Client: The target is an anti-sigma factor antagonist from Streptomyces: MLRMTSVRGKVRLDQQERVAVITPFGDVDLHNLADVEEVFAQVLSDTSTDATLLDLSEVTFADSTFLNQLIQMLSDHTSLARPLVLTGPLQSAVRRLLEITGIDTVLPLADTAHEGLQQLRTVDISATRGHTPAAGI

The starting design is a 74-residue minibinder: SLPDYIIRKWEEANQMLKDTLAQHKKNNAEAMANGPKPGQRIHSKEQIEELEAVIKRDERALQRYKDRVAAARQ

What does the site look like?

Consultant: Two binder helices and the loop between them cover hydrophobic target residues, including L30, L33, F61 and I100, and polar ones, including E37, S64, N68 and R96. All the structures and binding effects here are computed, and none is measured.

Client: How does the binder swap D58A fare?

Consultant: It ranks lower than the start, which remains the incumbent. On binder helix 2, D58 hydrogen-bonds to both the backbone and side chain of target S64. An alanine side chain can make neither bond, which may be why this design has no reliable bound arrangement.

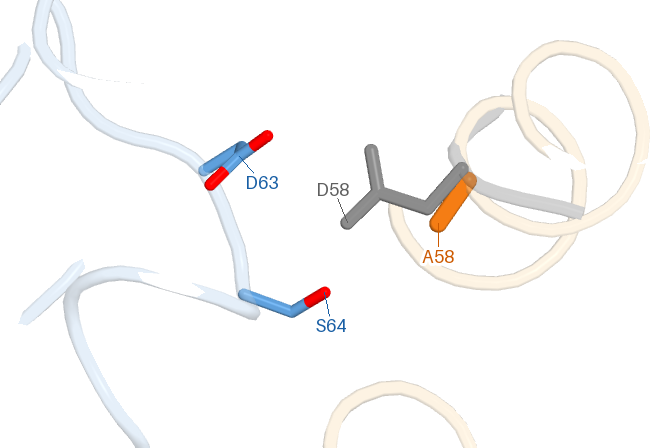
D58A is laid onto the earlier design's pose, with the old side chain gray, the new one orange, and target D63 and S64 blue. In every panel, a dashed line is a polar contact in that particular model; the text goes by what most predictions agree on, which may be fewer bonds.

Client: What about A13T?

Consultant: Predicted affinity is lower. A13, on binder helix 1, nestles against target S64, T65 and N68. Threonine adds a branch right beside the backbone, probably crowding that spot, though the model cannot place this design with confidence.

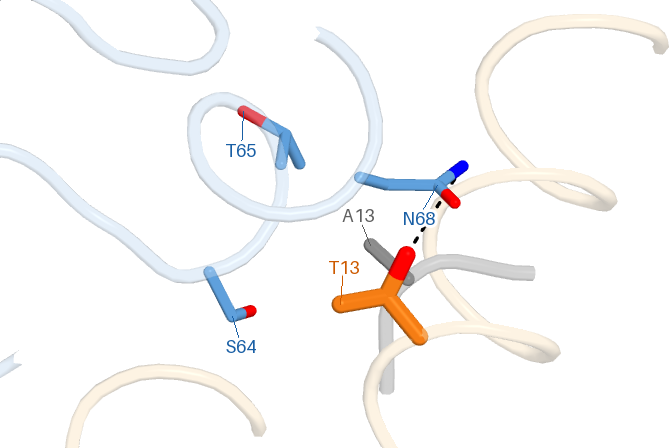
A13T is shown with target S64, T65 and N68.

Client: And H24F?

Consultant: That is a poorer predicted binder. H24, on helix 1, hydrogen-bonds to the target backbone at I100 and T101. Phenylalanine keeps a ring but lacks the nitrogens needed for those bonds. Their loss is a plausible cause, although the new pose is uncertain.

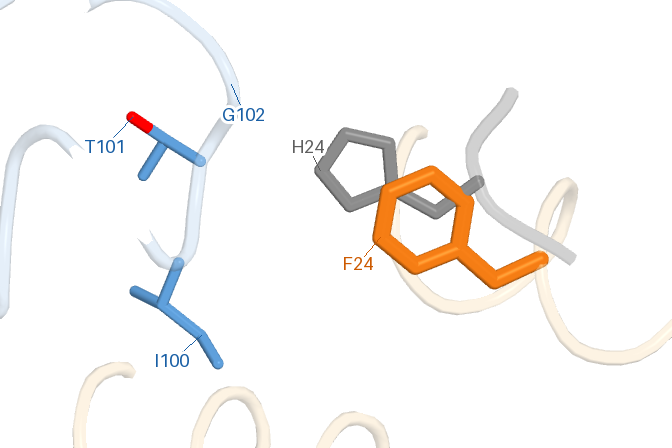
H24F appears beside target I100, T101 and G102.

Client: What does R57H do?

Consultant: It ranks about level, so the start stays. R57 on helix 2 rests against target F61, while histidine finds no lasting contact. That packing seems to contribute little.

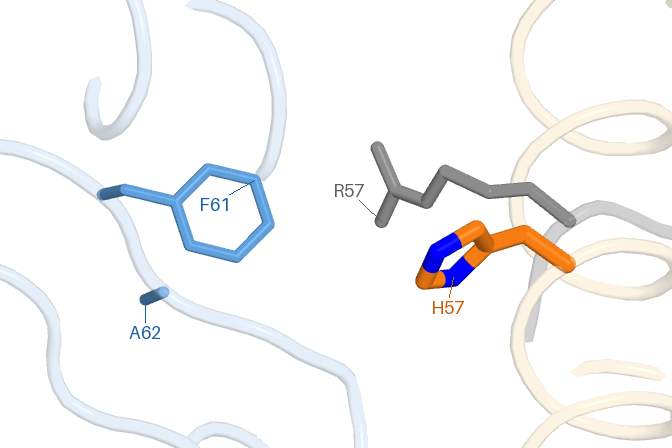
R57H is drawn with target F61 and A62.

Client: How about Q47R?

Consultant: By the model, it is less likely to bind. Q47 on helix 2 lies against target I100, and with arginine no dependable pose emerges. A longer, positively charged side chain may fit badly there or be repelled by target R96.

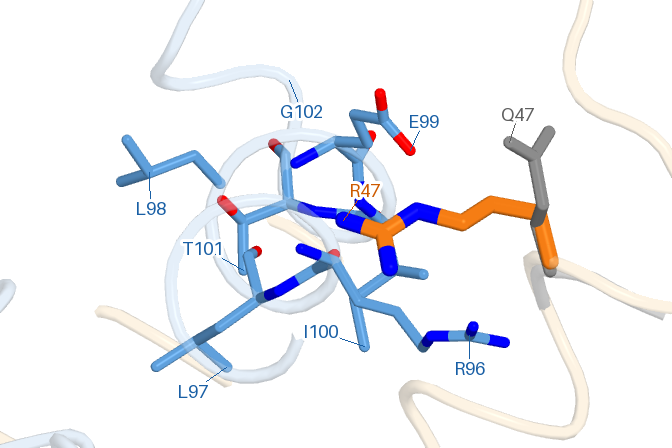
Q47R is overlaid on the earlier pose, with target R96 through G102.

Client: What happens with N14I?

Consultant: It ranks far higher and becomes the incumbent. N14 on helix 1 hydrogen-bonds to target S64, whereas isoleucine only grazes that residue. The contacts do not explain so large a gain. An interface hydrogen bond does not always repay the cost of shedding water, and isoleucine generally suits a helix better than asparagine, so either effect could contribute.

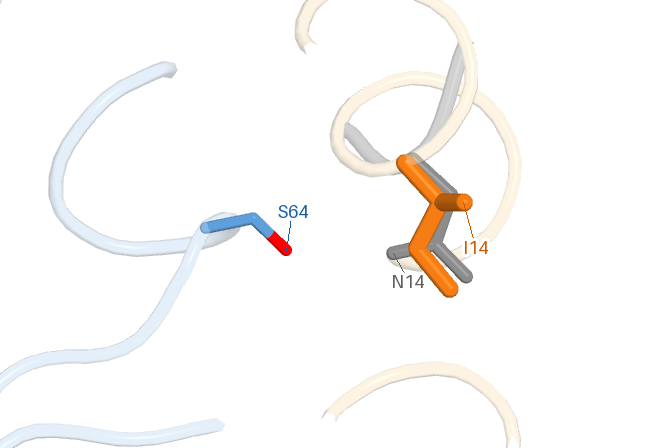
N14I is shown beside target S64.

Client: With I14 carried forward, what about D58F?

Consultant: Predicted affinity is far lower. Binder D58 sits near target D63, a like charge, but also makes its bonds to target S64. Phenylalanine removes both the charge and the bonding groups, adds bulk, and leaves the pose unresolved. The bonds appear to outweigh any repulsion.

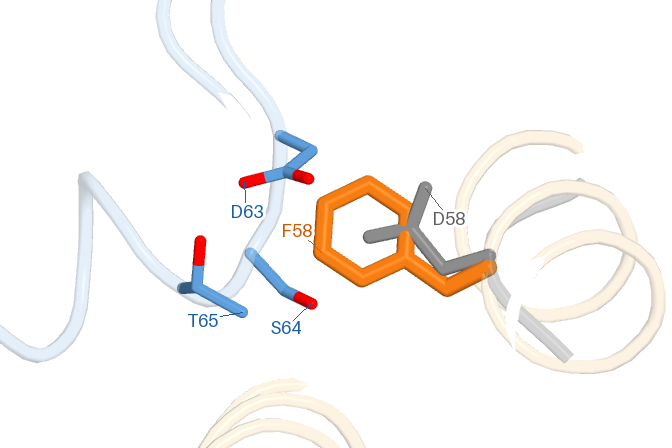
D58F is superimposed on the earlier pose, with target D63, S64 and T65.

Client: Where does V54R rank?

Consultant: Far lower than the incumbent. V54 on helix 2 lightly brushes target L97 and I100. Arginine would bring a long, charged side chain to that hydrophobic patch, a likely reason the model finds no convincing placement.

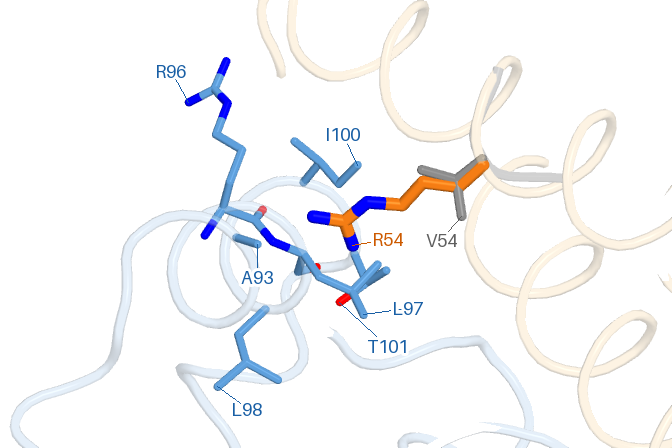
V54R is set on the earlier pose, among target residues including R96, L97 and I100.

Client: And D58V?

Consultant: It is a far poorer predicted binder, with no trustworthy pose. Valine is much nearer aspartate's size than phenylalanine is, yet its side chain cannot bond to target S64 either. Small, medium and large nonpolar replacements all lose, which points to hydrogen bonding as the need here.

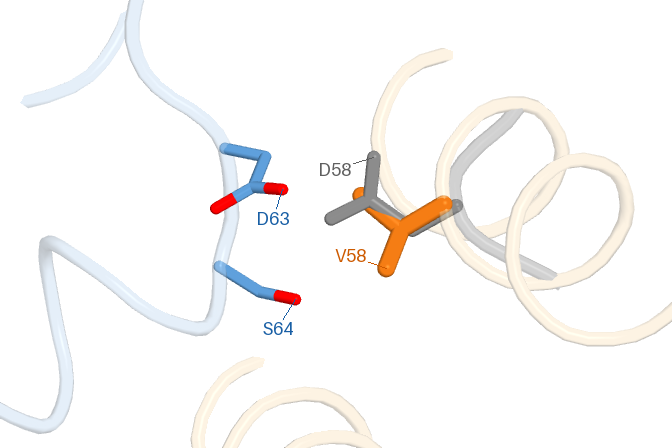
D58V is laid over the earlier pose beside target D63 and S64.

Client: What comes of Y65R?

Consultant: Predicted affinity is essentially unchanged, and the incumbent stays. Binder Y65 on helix 2 leans on target L30, while arginine makes no consistent contact. The ring's packing looks dispensable.

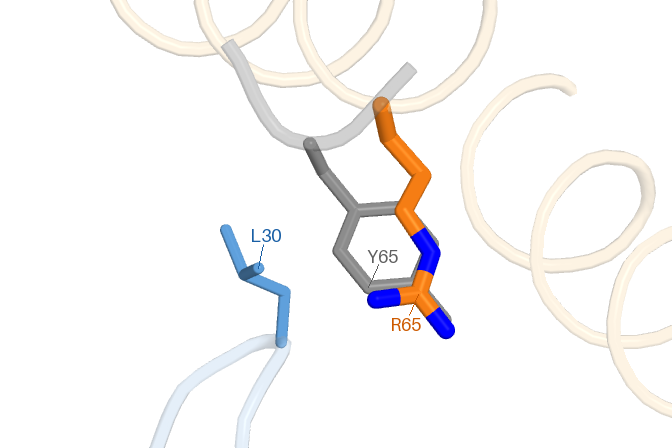
Y65R is drawn with target L30.

Client: How does E50F do?

Consultant: The model makes it far less likely to bind. E50 on helix 2 forms a salt bridge with target R96 and lies against target I100. Phenylalanine could in principle keep the packing but cannot pair with a charge. Its pose is uncertain, and the missing salt bridge is a likely cause.

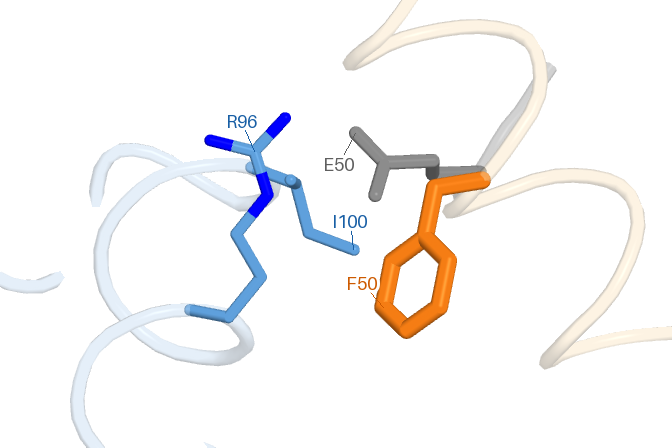
E50F is overlaid on the earlier pose with target R96 and I100.

Client: What about V54D?

Consultant: It ranks far lower, and no bound arrangement is reliable. Valine's light touch on target L97 and I100 is nonpolar, whereas aspartate is costly to strip of water. Since both a long positive residue and a short negative one do badly, this patch probably disfavors charge of either sign.

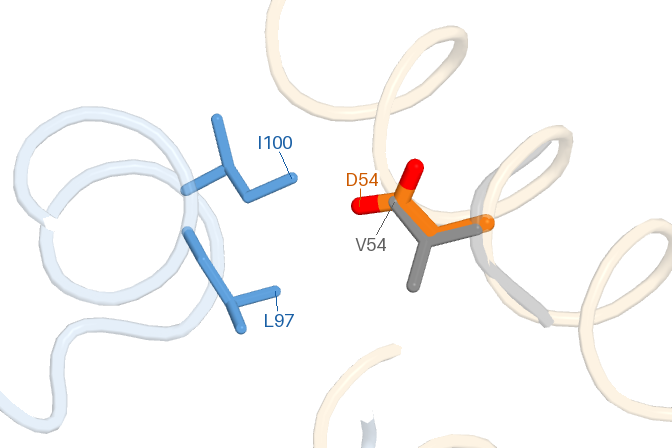
V54D is placed on the earlier pose beside target L97 and I100.

Client: And Y5F?

Consultant: Predicted affinity is lower. Y5 on helix 1 hydrogen-bonds to target E37 and packs against it. Phenylalanine lacks only the hydroxyl, yet keeps no persistent target contact, suggesting that the bond holds the ring in place.

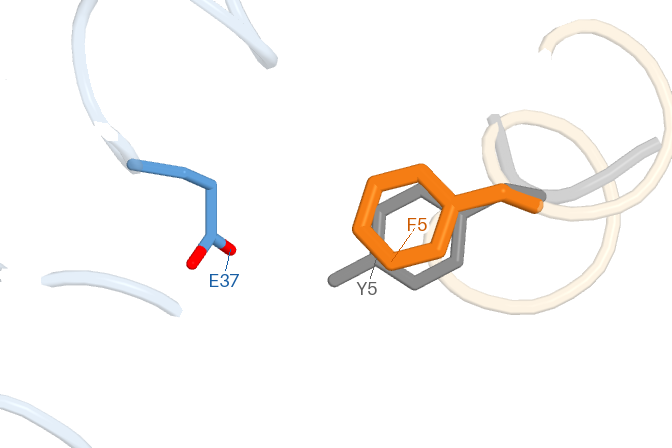
Y5F appears with target E37.

Client: What is the result for H43Y?

Consultant: It is a better predicted binder and takes over as incumbent. In the binder's loop, H43 hydrogen-bonds to the backbone of target E99 and rests on target I100. Tyrosine gives up the bond and keeps the packing. Its larger ring may cover that hydrophobic side chain better, though the contacts alone do not establish why it wins.

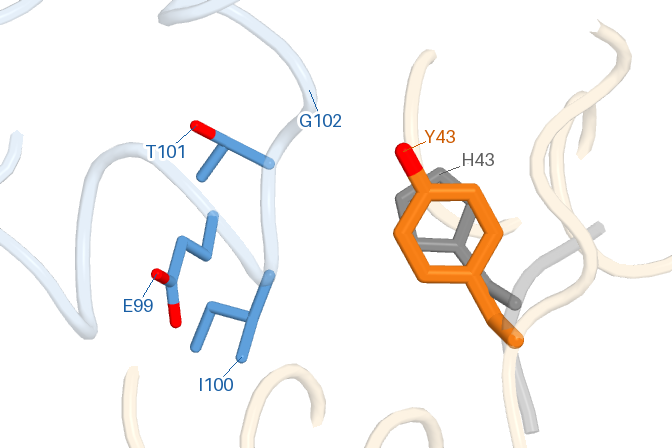
H43Y is shown with target E99, I100, T101 and G102.

Client: With I14 and Y43 in place, how does A13F fare?

Consultant: It ranks far lower. Alanine fits against target S64, T65 and N68, while phenylalanine loses T65 and reaches target L67 and I103. Binder W10 gains a hydrogen bond to target S64, but binder Y5 and K9 lose their contacts with target E37 and L33, respectively. The ring seems to shift helix 1, and together with the threonine result it suggests there is little spare room.

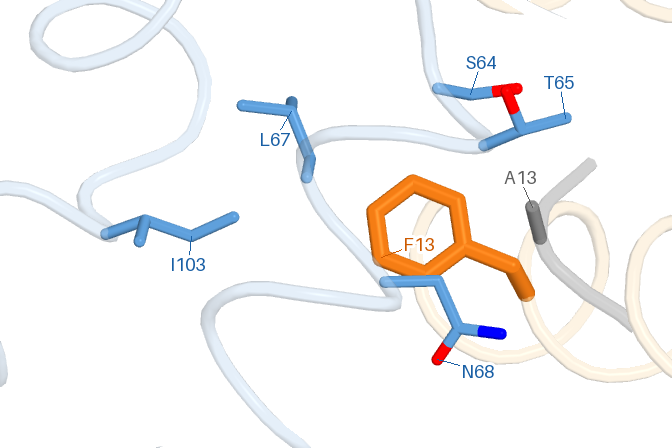
A13F is drawn with target S64, T65, L67, N68 and I103.

Client: What does I14H do?

Consultant: By the model it is about as likely to bind, so I14 stays. Both residues just skim target S64. Binder K9, V54 and R57 lose their packing against target L33, L97 and F61, respectively, at no evident cost. Because polar histidine does as well as isoleucine, the earlier gain probably owes more to removing asparagine than to adding a hydrophobic group.

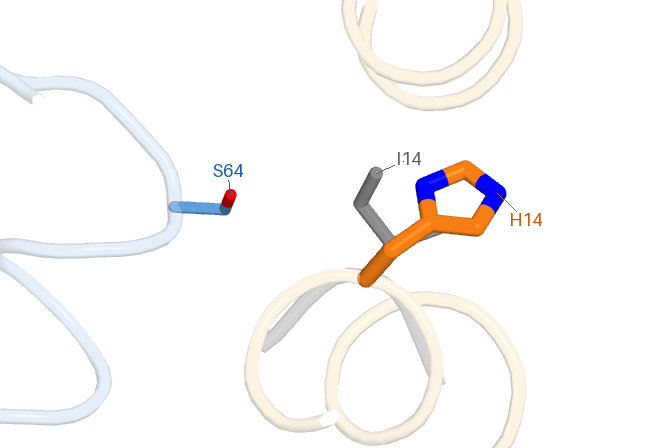
I14H appears beside target S64.

Client: How about I6V?

Consultant: The ranking hardly moves, and the incumbent keeps I6. On helix 1, isoleucine meets target L30, while valine meets both L30 and L33. Either branched hydrophobic residue seems to suit these leucines, and the added contact brings no clear benefit.

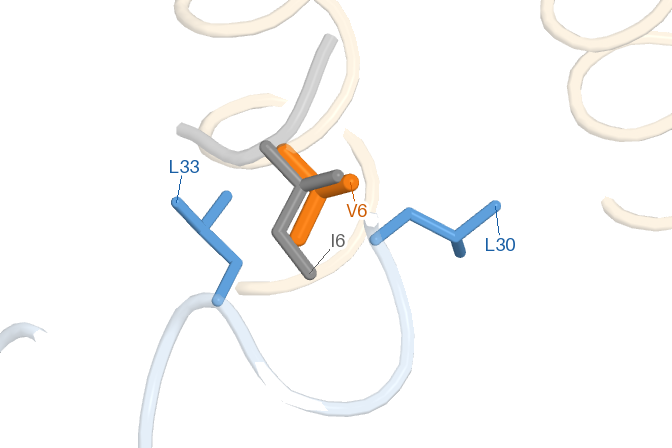
I6V is shown with target L30 and L33.

Client: And Y43D?

Consultant: Predicted affinity is far lower. Tyrosine covers target I100, but aspartate holds no stable contact. Binder H24 loses its bond to the backbone of target I100 and gains packing on target T101. Binder R41 picks up a bond to that I100 backbone but loses its salt bridge to target D104, and binder K9 leaves target L33. A ring at position 43 probably helps seat the loop, which a short, charged side chain would do poorly.

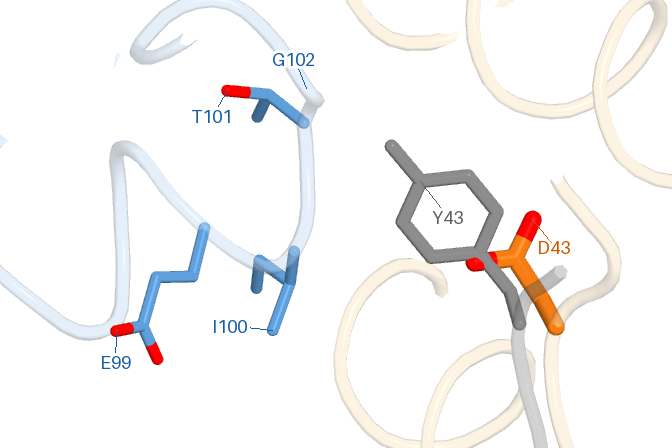
Y43D is drawn with target E99, I100, T101 and G102.

Client: What happens with W10A?

Consultant: It ranks higher and becomes the incumbent. W10 on helix 1 presses against target L30 and T65, which alanine scarcely reaches. Reduced contact does not itself explain the gain. One possibility is that removing the bulky ring lets the helix settle more comfortably.

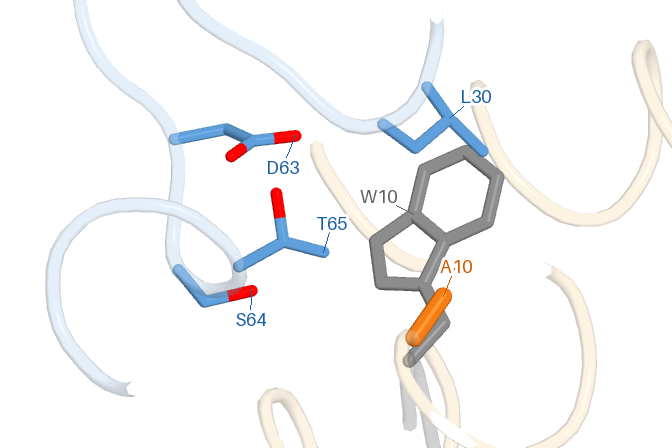
W10A is shown with target L30, D63, S64 and T65.

Client: Which design is best overall?

Consultant: The one carrying W10A+N14I+H43Y, which ranks far higher than the start and has a confidently predicted interface. Its sequence is: SLPDYIIRKAEEAIQMLKDTLAQHKKNNAEAMANGPKPGQRIYSKEQIEELEAVIKRDERALQRYKDRVAAARQ

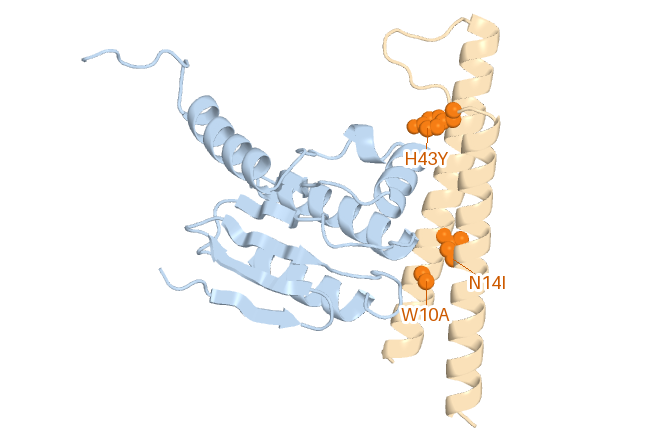
The whole final complex shows the target in pale blue and the binder in pale orange, with the side chains of W10A+N14I+H43Y as orange spheres.

Client: So what does this target want from a binder?

Consultant: The predictions favor keeping specific polar partners: binder D58 for target S64, binder E50 for target R96, binder H24 for the target backbone at I100 and T101, and the hydroxyl of binder Y5 for target E37. Around target L97 and I100, they favor a compact nonpolar residue at binder position 54, a tyrosine ring at 43, and glutamine over arginine at 47. On helix 1, they prefer alanine at 10 and 13, and isoleucine or histidine over asparagine at 14. Binder positions 6, 57 and 65 tolerate the swaps tried.

By the model, the things to avoid are nonpolar replacements for those polar partners, either charge at binder position 54, aspartate at 43, and bulk at 10 or 13.